# Fitting a minibinder to a midge protein

We begin with a 69-residue minibinder that lays its third helix, and the loop leading into it, across a largely hydrophobic patch on the CSON003136 protein of Culicoides sonorensis. Every structure here is a computational prediction, and every outcome is calculated from its interface rather than measured.

Target sequence: MPLQITVILLFILKNFNVHCASKYFMAESPILCPNNNQMIAKVKNYSLHNENKAVIVQAIIEVNETLKGPIELTITLEKCNMEKTKCSNFPPFNYPDTCPILTTTFFGTKFFERIEPKLECPLKVGNYTFNKSEIDFTQLEKVPFDVGRYKVKWMFYQSKGLAKKRMVMCFGATAKIMMSSNRGRKN

Starting binder: EKVNLKKDPEGYEMFRDKAEEMLGIEDKEEVDELVSAFNDRLNVEGVDLDIFPLSFLIHAFFDGYKANQ

This is the structural model for those sequences.
Amino acid sequence: MPLQITVILLFILKNFNVHCASKYFMAESPILCPNNNQMIAKVKNYSLHNENKAVIVQAIIEVNETLKGPIELTITLEKCNMEKTKCSNFPPFNYPDTCPILTTTFFGTKFFERIEPKLECPLKVGNYTFNKSEIDFTQLEKVPFDVGRYKVKWMFYQSKGLAKKRMVMCFGATAKIMMSSNRGRKN
Amino acid sequence: EKVNLKKDPEGYEMFRDKAEEMLGIEDKEEVDELVSAFNDRLNVEGVDLDIFPLSFLIHAFFDGYKANQ
Repeated sequence: MPLQITVILLFILKNFNVHCASKYFMAESPILCPNNNQMIAKVKNYSLHNENKAVIVQAIIEVNETLKGPIELTITLEKCNMEKTKCSNFPPFNYPDTCPILTTTFFGTKFFERIEPKLECPLKVGNYTFNKSEIDFTQLEKVPFDVGRYKVKWMFYQSKGLAKKRMVMCFGATAKIMMSSNRGRKN
Repeated sequence: EKVNLKKDPEGYEMFRDKAEEMLGIEDKEEVDELVSAFNDRLNVEGVDLDIFPLSFLIHAFFDGYKANQ
């Protein structure tokens, strides 16, 4: 009992000290889902590049059919230790309609504005280019993510009021979350 | 939105269940100490519950705790 309370207190202190140290995110690999080539919205030329405190996204999304009605988004996250010997899954994020997300500044101001043509609801047939769209991790840094290797997958579904959803797009990425000692010592 | 699991019975139950699942912690005093740490951490950061579901944040909290043992 006292030892477990001591460990809990040390964990709290460590998390407080982490606020004074930087976490940084490194995108590793883009992931295409197995059925990408058969999906209504195909992801092409997908690449990720790390620049400073952002991830730069380049991709083409080829939409072959107008996506009517709400498009549901499920995001899954798997976390592994650095050796990939112990992994666990986070509870998934479920958004019943992707449309409100298109106006968010959660990813920073340079993510959606660099997509041409502009993403709108309903999503019409066409090729949508992510031309160096930037994902800013400022809001993600607020979440107490632990150091580790992460695999994220974005799955988009169209339900049309049916008993089963139809997946219309799917892609993912791997990333590392690491600690850096970038605090100034001049204080 | 301010996080306070002590005034959210459903959130507290979820937290307690996760503490047992991930850490094997069942003692009420230990759980309540962890609840206080969770509340304080998320409120200091100003985490947006409209973006992050509570179940996700609870998992992230315990995942970090487990990794530091």

At the centre, binder Phe56 rests against target Leu77, Phe90, Phe93 and Phe145, while binder Phe52, in the loop, meets target Phe93, Phe106, Leu140 and Val143. Farther along helix 3, binder Asp63 forms a salt bridge with target Lys79. From helix 2, binder Glu45 leans on target Lys142.

All substitutions are in the binder, and each variant is built on the best design so far, which we call the baseline.

## 1. Gly64→Arg

Our first substitution, Gly64→Arg in helix 3, is predicted to be beneficial. Glycine only grazes target Asp146, whereas arginine lies against both Pro144 and Asp146, and the binder settles into a different position. Added surface and a positive charge near an acid plausibly outweigh the approach to target Lys23, a like charge. Arg64 joins the baseline.

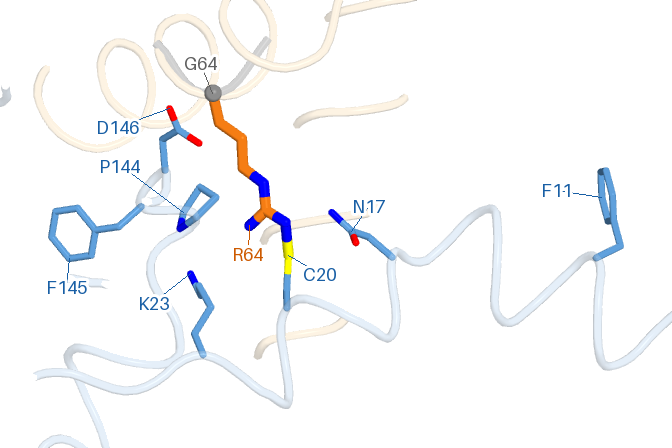
Gly64→Arg, with the old residue in gray, the new one in orange, and target residues including Lys23, Pro144 and Asp146 in blue. The close-ups each come from a single predicted structure, whose polar contacts are dashed; some don't hold up in repeat predictions, and the text doesn't count them.

## 2. Ile51→Leu + Ala60→Trp

With Ile51→Leu + Ala60→Trp, the design is far less likely to bind, by the model. In the baseline, loop residue Ile51 touches target Phe106 and Gln139, and Ala60 in helix 3 sits against target Phe90 and Pro144. The variant cannot be placed reliably. We may suspect that tryptophan is too large for alanine's space, but this pair cannot separate the two effects. We keep neither.

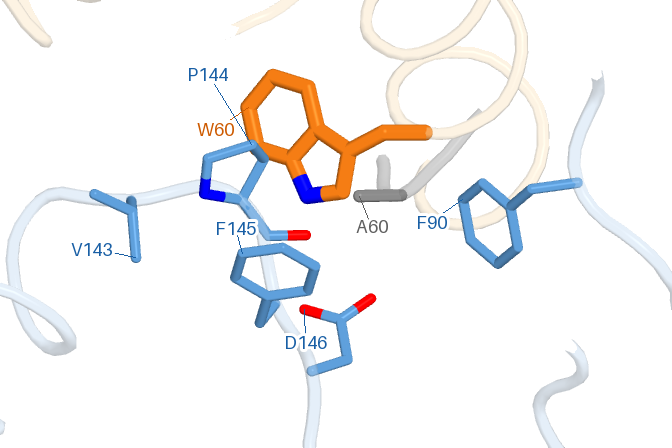
Ala60→Trp beside target Phe90 and the stretch from Val143 to Asp146.

## 3. Glu45→Tyr

For Glu45→Tyr, in helix 2, the predicted effect is negative. Tyrosine still meets target Lys142, but has no negative charge to complement it. Elsewhere, binder Arg41 gains contact with target Pro144, while binder Arg64 loses target Asp146. Either the missing charge or that rearrangement could be responsible. Glu45 stays.

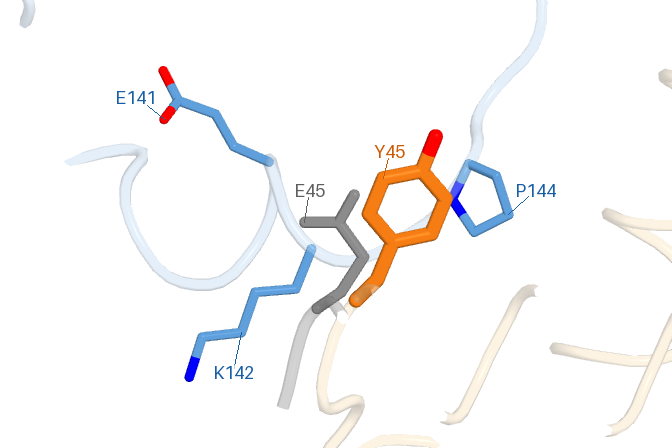
Glu45→Tyr with target Glu141, Lys142 and Pro144.

## 4. Val44→Ile

Val44→Ile, one step back along helix 2, is predicted to be neutral. Valine has no consistent partner, and the slightly larger isoleucine reaches target Phe16. Apparently a hydrophobic contact outside the main patch need not add anything. The baseline is unchanged.

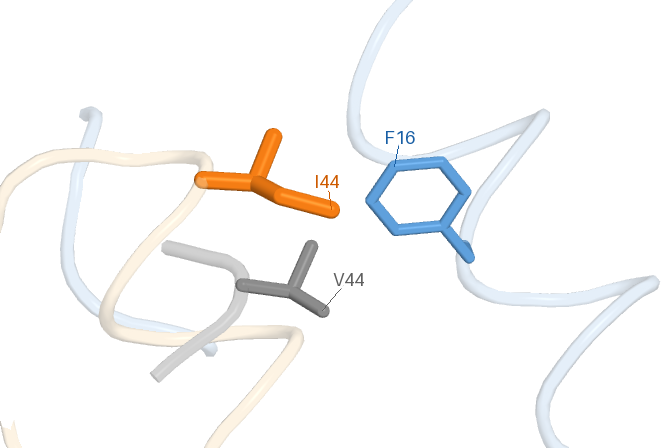
Val44→Ile and target Phe16.

## 5. Leu42→Ala + Leu57→Lys

Together, Leu42→Ala + Leu57→Lys are predicted to impair binding severely. Leu42 in helix 2 normally covers target Pro144, and Leu57 in helix 3 covers target Val143. After the change, no dependable complex emerges. One substitution removes hydrophobic surface and the other brings a charge to a nonpolar partner, so either could do the damage. We retain both leucines.

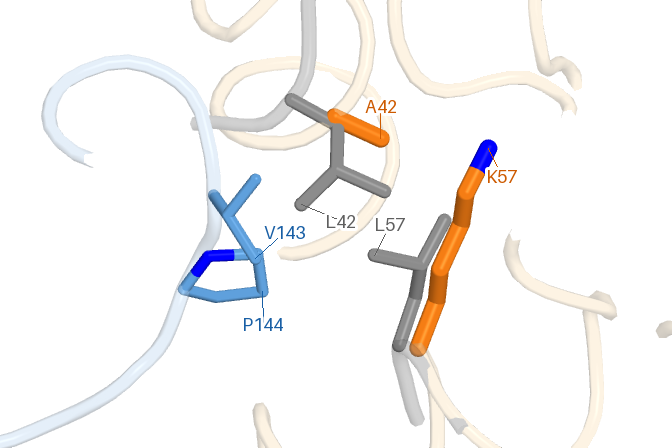
Leu42→Ala and Leu57→Lys near target Val143 and Pro144.

## 6. Phe61→Tyr

Adding a hydroxyl in helix 3, through Phe61→Tyr, is predicted to be harmless, though no help. Either ring merely brushes target Pro144, which may be why the extra polar group matters so little. Binder Ser55 loses touch with target Pro91 at no evident cost. We continue with Phe61.

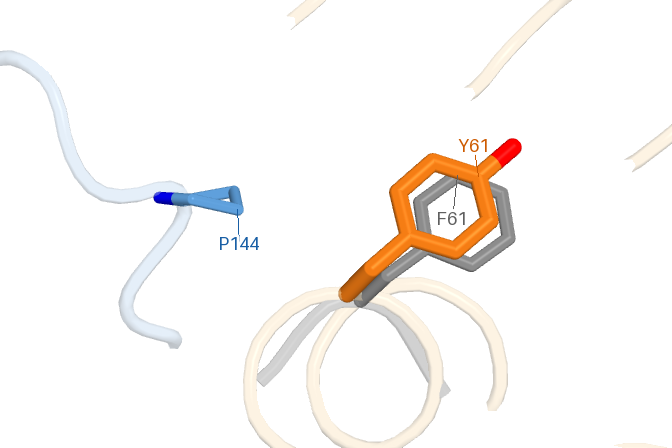
Phe61→Tyr next to target Pro144.

## 7. Ser55→Asp

Ser55→Asp, early in helix 3, is predicted to improve binding. Both side chains lie against target Pro91, so the local contact does not explain the gain. The new contacts are elsewhere: binder Glu30 meets target Gln4 and Ile8, and binder Phe61 meets target Phe11. Aspartate also tends to stabilize the first turn of a helix, which might contribute. We carry Asp55 forward.

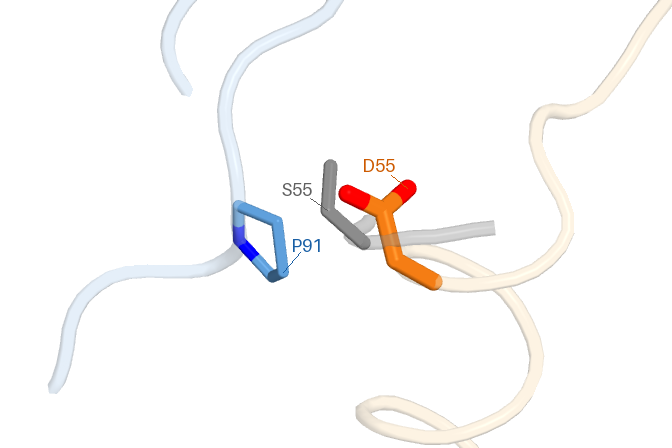
Ser55→Asp alongside target Pro91.

## 8. Glu45→Ser + Asp63→Ile

The combination Glu45→Ser + Asp63→Ile is predicted to be strongly deleterious. The model no longer finds a trustworthy placement for the binder. Both original acids face target lysines: Glu45 lies against Lys142, and Asp63 makes the salt bridge to Lys79. Isoleucine cannot form that bridge, a tempting explanation, but the shorter, uncharged serine may matter too. Both acids remain.

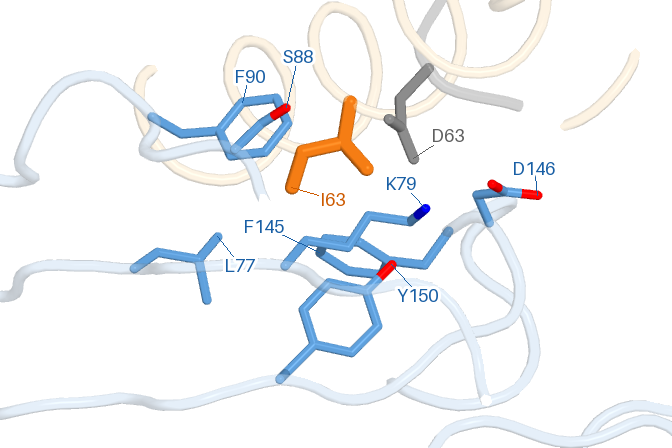
Asp63→Ile among target residues including Lys79, Phe90 and Asp146.

## 9. Glu45→Pro + Ala67→Ser

For Glu45→Pro + Ala67→Ser, the predicted effect is large and negative. In helix 3, Ala67 only skims target Asp146, and serine gains a hydrogen bond to target Lys79. Proline, however, gives up the contact with target Lys142. The binder moves, parting its Ala60 from target Pro144 and its Glu30 from target Gln4 and Ile8. Proline lacks a backbone amide hydrogen and may distort the end of helix 2, although its effect is not isolated here. We set the pair aside.

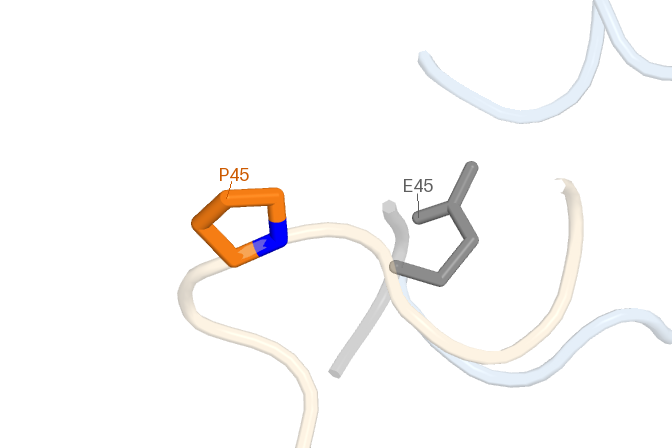
Glu45→Pro, with the earlier binder superimposed on the new pose.

## 10. Phe61→Leu

Phe61→Leu is predicted to be very harmful. In this baseline the ring touches target Phe11, whereas leucine finds no lasting partner. The binder repositions: its Met22, Phe38 and Val47 gain contacts, but its Glu30 leaves target Gln4 and Ile8, and its Ile51 loses a backbone hydrogen bond to target Tyr95. Since tyrosine is tolerated on an earlier baseline, an aromatic ring here may help support the binding arrangement. Phe61 stays.

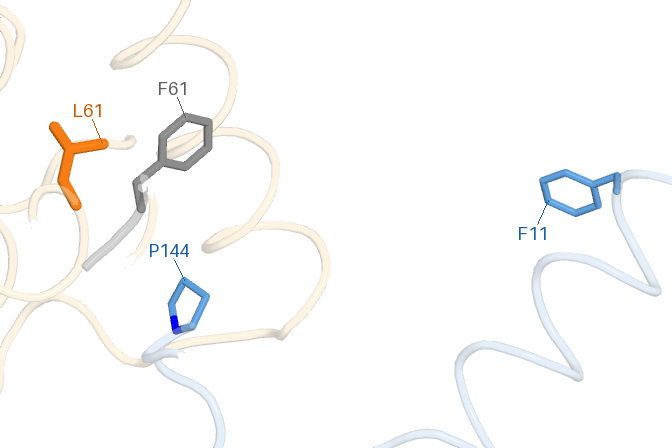
Phe61→Leu with target Phe11 and Pro144.

## 11. Arg41→Glu + Ile51→Leu

With Arg41→Glu + Ile51→Leu, the design is far more likely to bind, by the model. Arg41, in helix 2, hydrogen-bonds to target Asn15 and touches target His19 and Pro144, but also sits near the positive target Lys23. Glutamate only grazes His19 and Pro144, and removes that like-charge pairing. In the loop, Leu51 keeps target Gln139 but gives up target Phe106 and the backbone hydrogen bond to Tyr95. Binder Phe61 and Arg64 also lose target Phe11 and Val18, respectively.

So the design improves while shedding contacts. Relief of repulsion is a reasonable guess, but neither substitution can take the credit alone. Both enter the baseline, and leucine's presence here makes tryptophan the likelier culprit in variant 2.

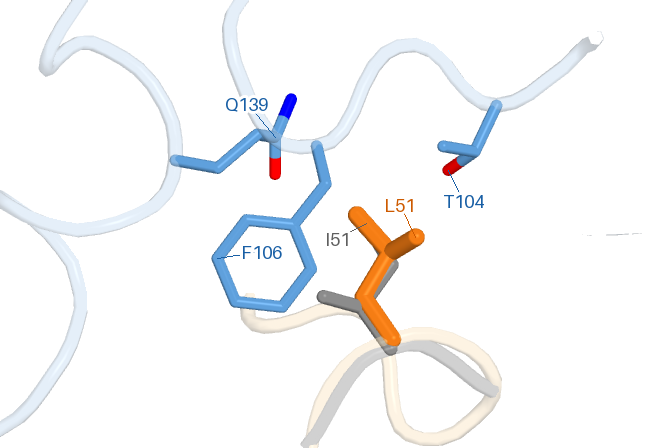
Ile51→Leu near target Thr104, Phe106 and Gln139.

## 12. Leu51→Asp

At the same loop position, Leu51→Asp is predicted to impair binding. Leucine rests on target Gln139, while aspartate makes only glancing contact with it and with target Phe107. As the binder shifts, its Phe56 gains target Val143, and its Phe52 trades target Phe93 and Phe106 for Phe107. A short, charged residue seems to unsettle the seating of its aromatic neighbour. We keep Leu51.

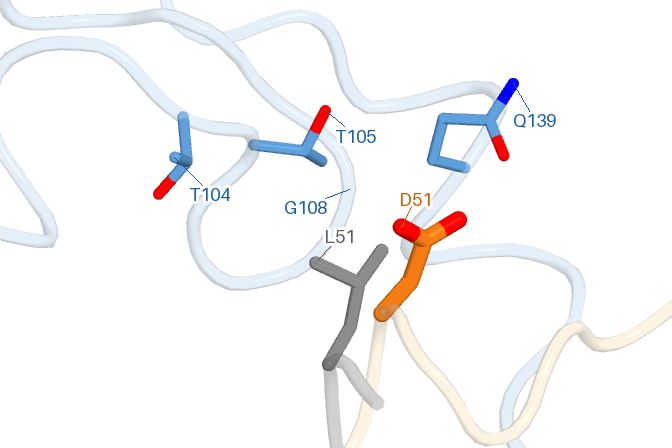
Leu51→Asp with target Thr104, Thr105, Gly108 and Gln139.

## 13. Glu45→Gln

The predicted effect of Glu45→Gln is neutral. Glutamine maintains the contact with target Lys142, although binder Gly46 loses its backbone hydrogen bond to that residue. This refines our reading of variant 3: glutamine and tyrosine both remove the charge, yet only tyrosine is penalized, so shape and flexibility probably matter more. The baseline retains Glu45.

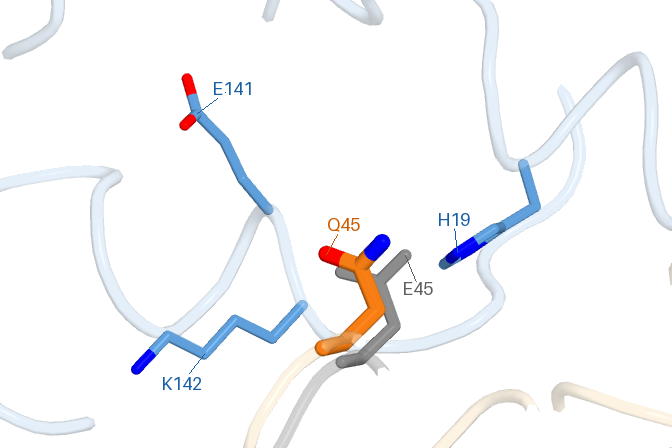
Glu45→Gln beside target His19, Glu141 and Lys142.

## 14. Phe52→Lys

Phe52→Lys is predicted to be highly deleterious. From the loop, phenylalanine nestles among target Phe93, Phe106, Gln139, Leu140 and Val143. With lysine, the model cannot settle on a bound arrangement. The likely reason is that a broad, flat ring gives way to a charge that is costly to bury in these mostly nonpolar surroundings. Phe52 remains.

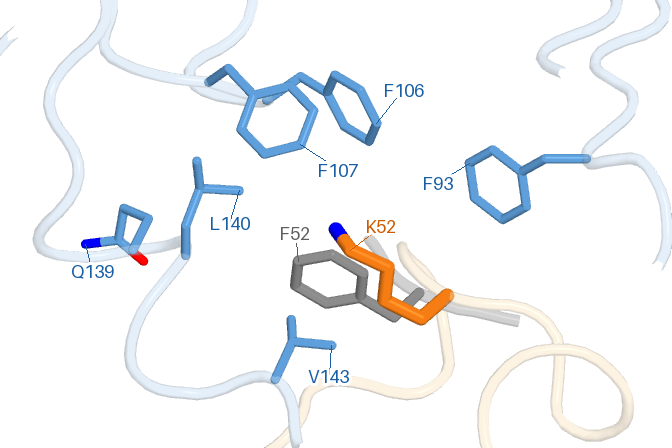
Phe52→Lys amid target residues including Phe93, Phe106, Leu140 and Val143.

## 15. Ala60→Met

Ala60→Met leaves the design much less likely to bind, by the model. Methionine keeps alanine's partners, target Phe90 and Pro144, and adds Val143 and Phe145. Binder Glu41 and Arg64 also gain interactions with target Pro144. But look at the binder's loop: Gly46 and Val47 lose their hold on target Lys142, and Phe52 loses target Gln139. Extra bulk may act as a wedge, an interpretation that also fits the tryptophan variant. We stay with alanine.

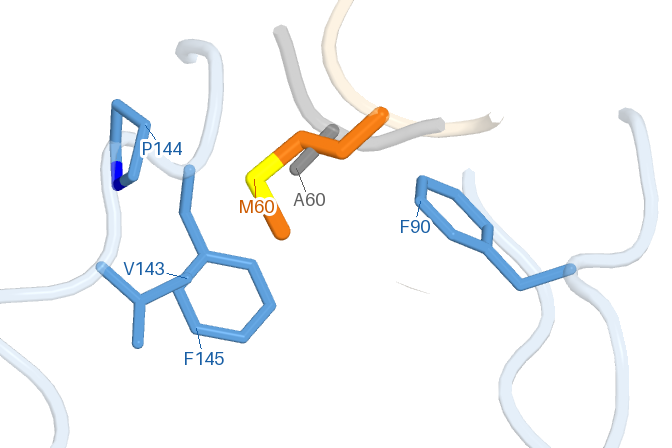
Ala60→Met with target Phe90, Val143, Pro144 and Phe145.

## 16. Ala37→Asn

Ala37→Asn, in helix 2, is predicted to be neither helpful nor harmful. Neither side chain engages the target consistently, which fits a position with little part in the interface. The baseline stands.

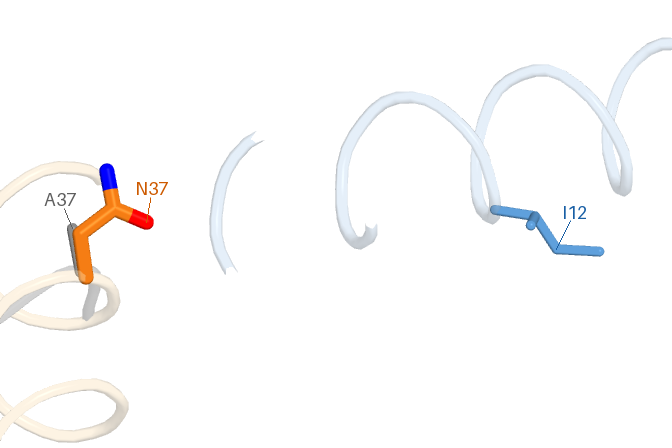
Ala37→Asn and target Ile12.

## The resulting design and what the target wants

The best design overall is variant 11, carrying Arg41→Glu + Ile51→Leu + Ser55→Asp + Gly64→Arg. Its interface is modelled with confidence, and it is predicted to be far more likely to bind than the starting design.

Final binder: EKVNLKKDPEGYEMFRDKAEEMLGIEDKEEVDELVSAFNDELNVEGVDLDLFPLDFLIHAFFDRYKANQ

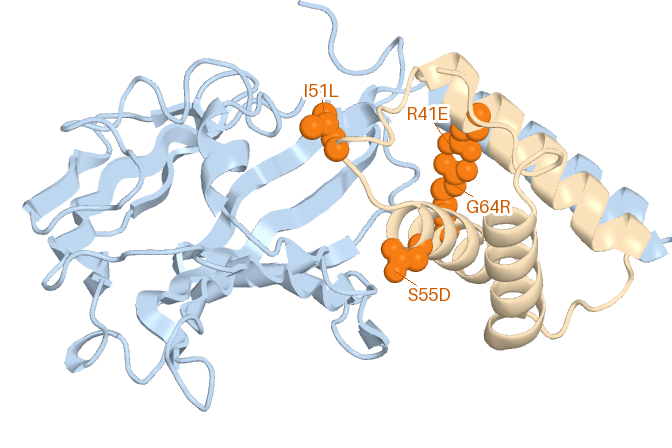
The whole final complex, with the target in pale blue, the binder in pale orange, and side chains that differ from the start as orange spheres.

The predictions favor a hydrophobic centre. Binder Phe52 and Phe56 cover the target's aromatic patch, although only Phe52 is tested by substitution, and binder Leu42 and Leu57 cover target Pro144 and Val143. Around them, the preferred binder has a small residue at 60, an aromatic ring at 61 and an aliphatic side chain at 51.

At the rim, the model favors binder Arg64 beside target Asp146, aspartate at 55, and glutamate or glutamine at 45 against target Lys142. Binder Glu41 and the salt bridge from binder Asp63 to target Lys79 also look worth keeping, though the evidence for each comes from paired substitutions.

The predictions advise against charge in the hydrophobic centre or at binder position 51, bulk at 60, and tyrosine or probably proline at 45. Above all, they favor keeping the loop and helix 3 seated together over collecting extra contacts.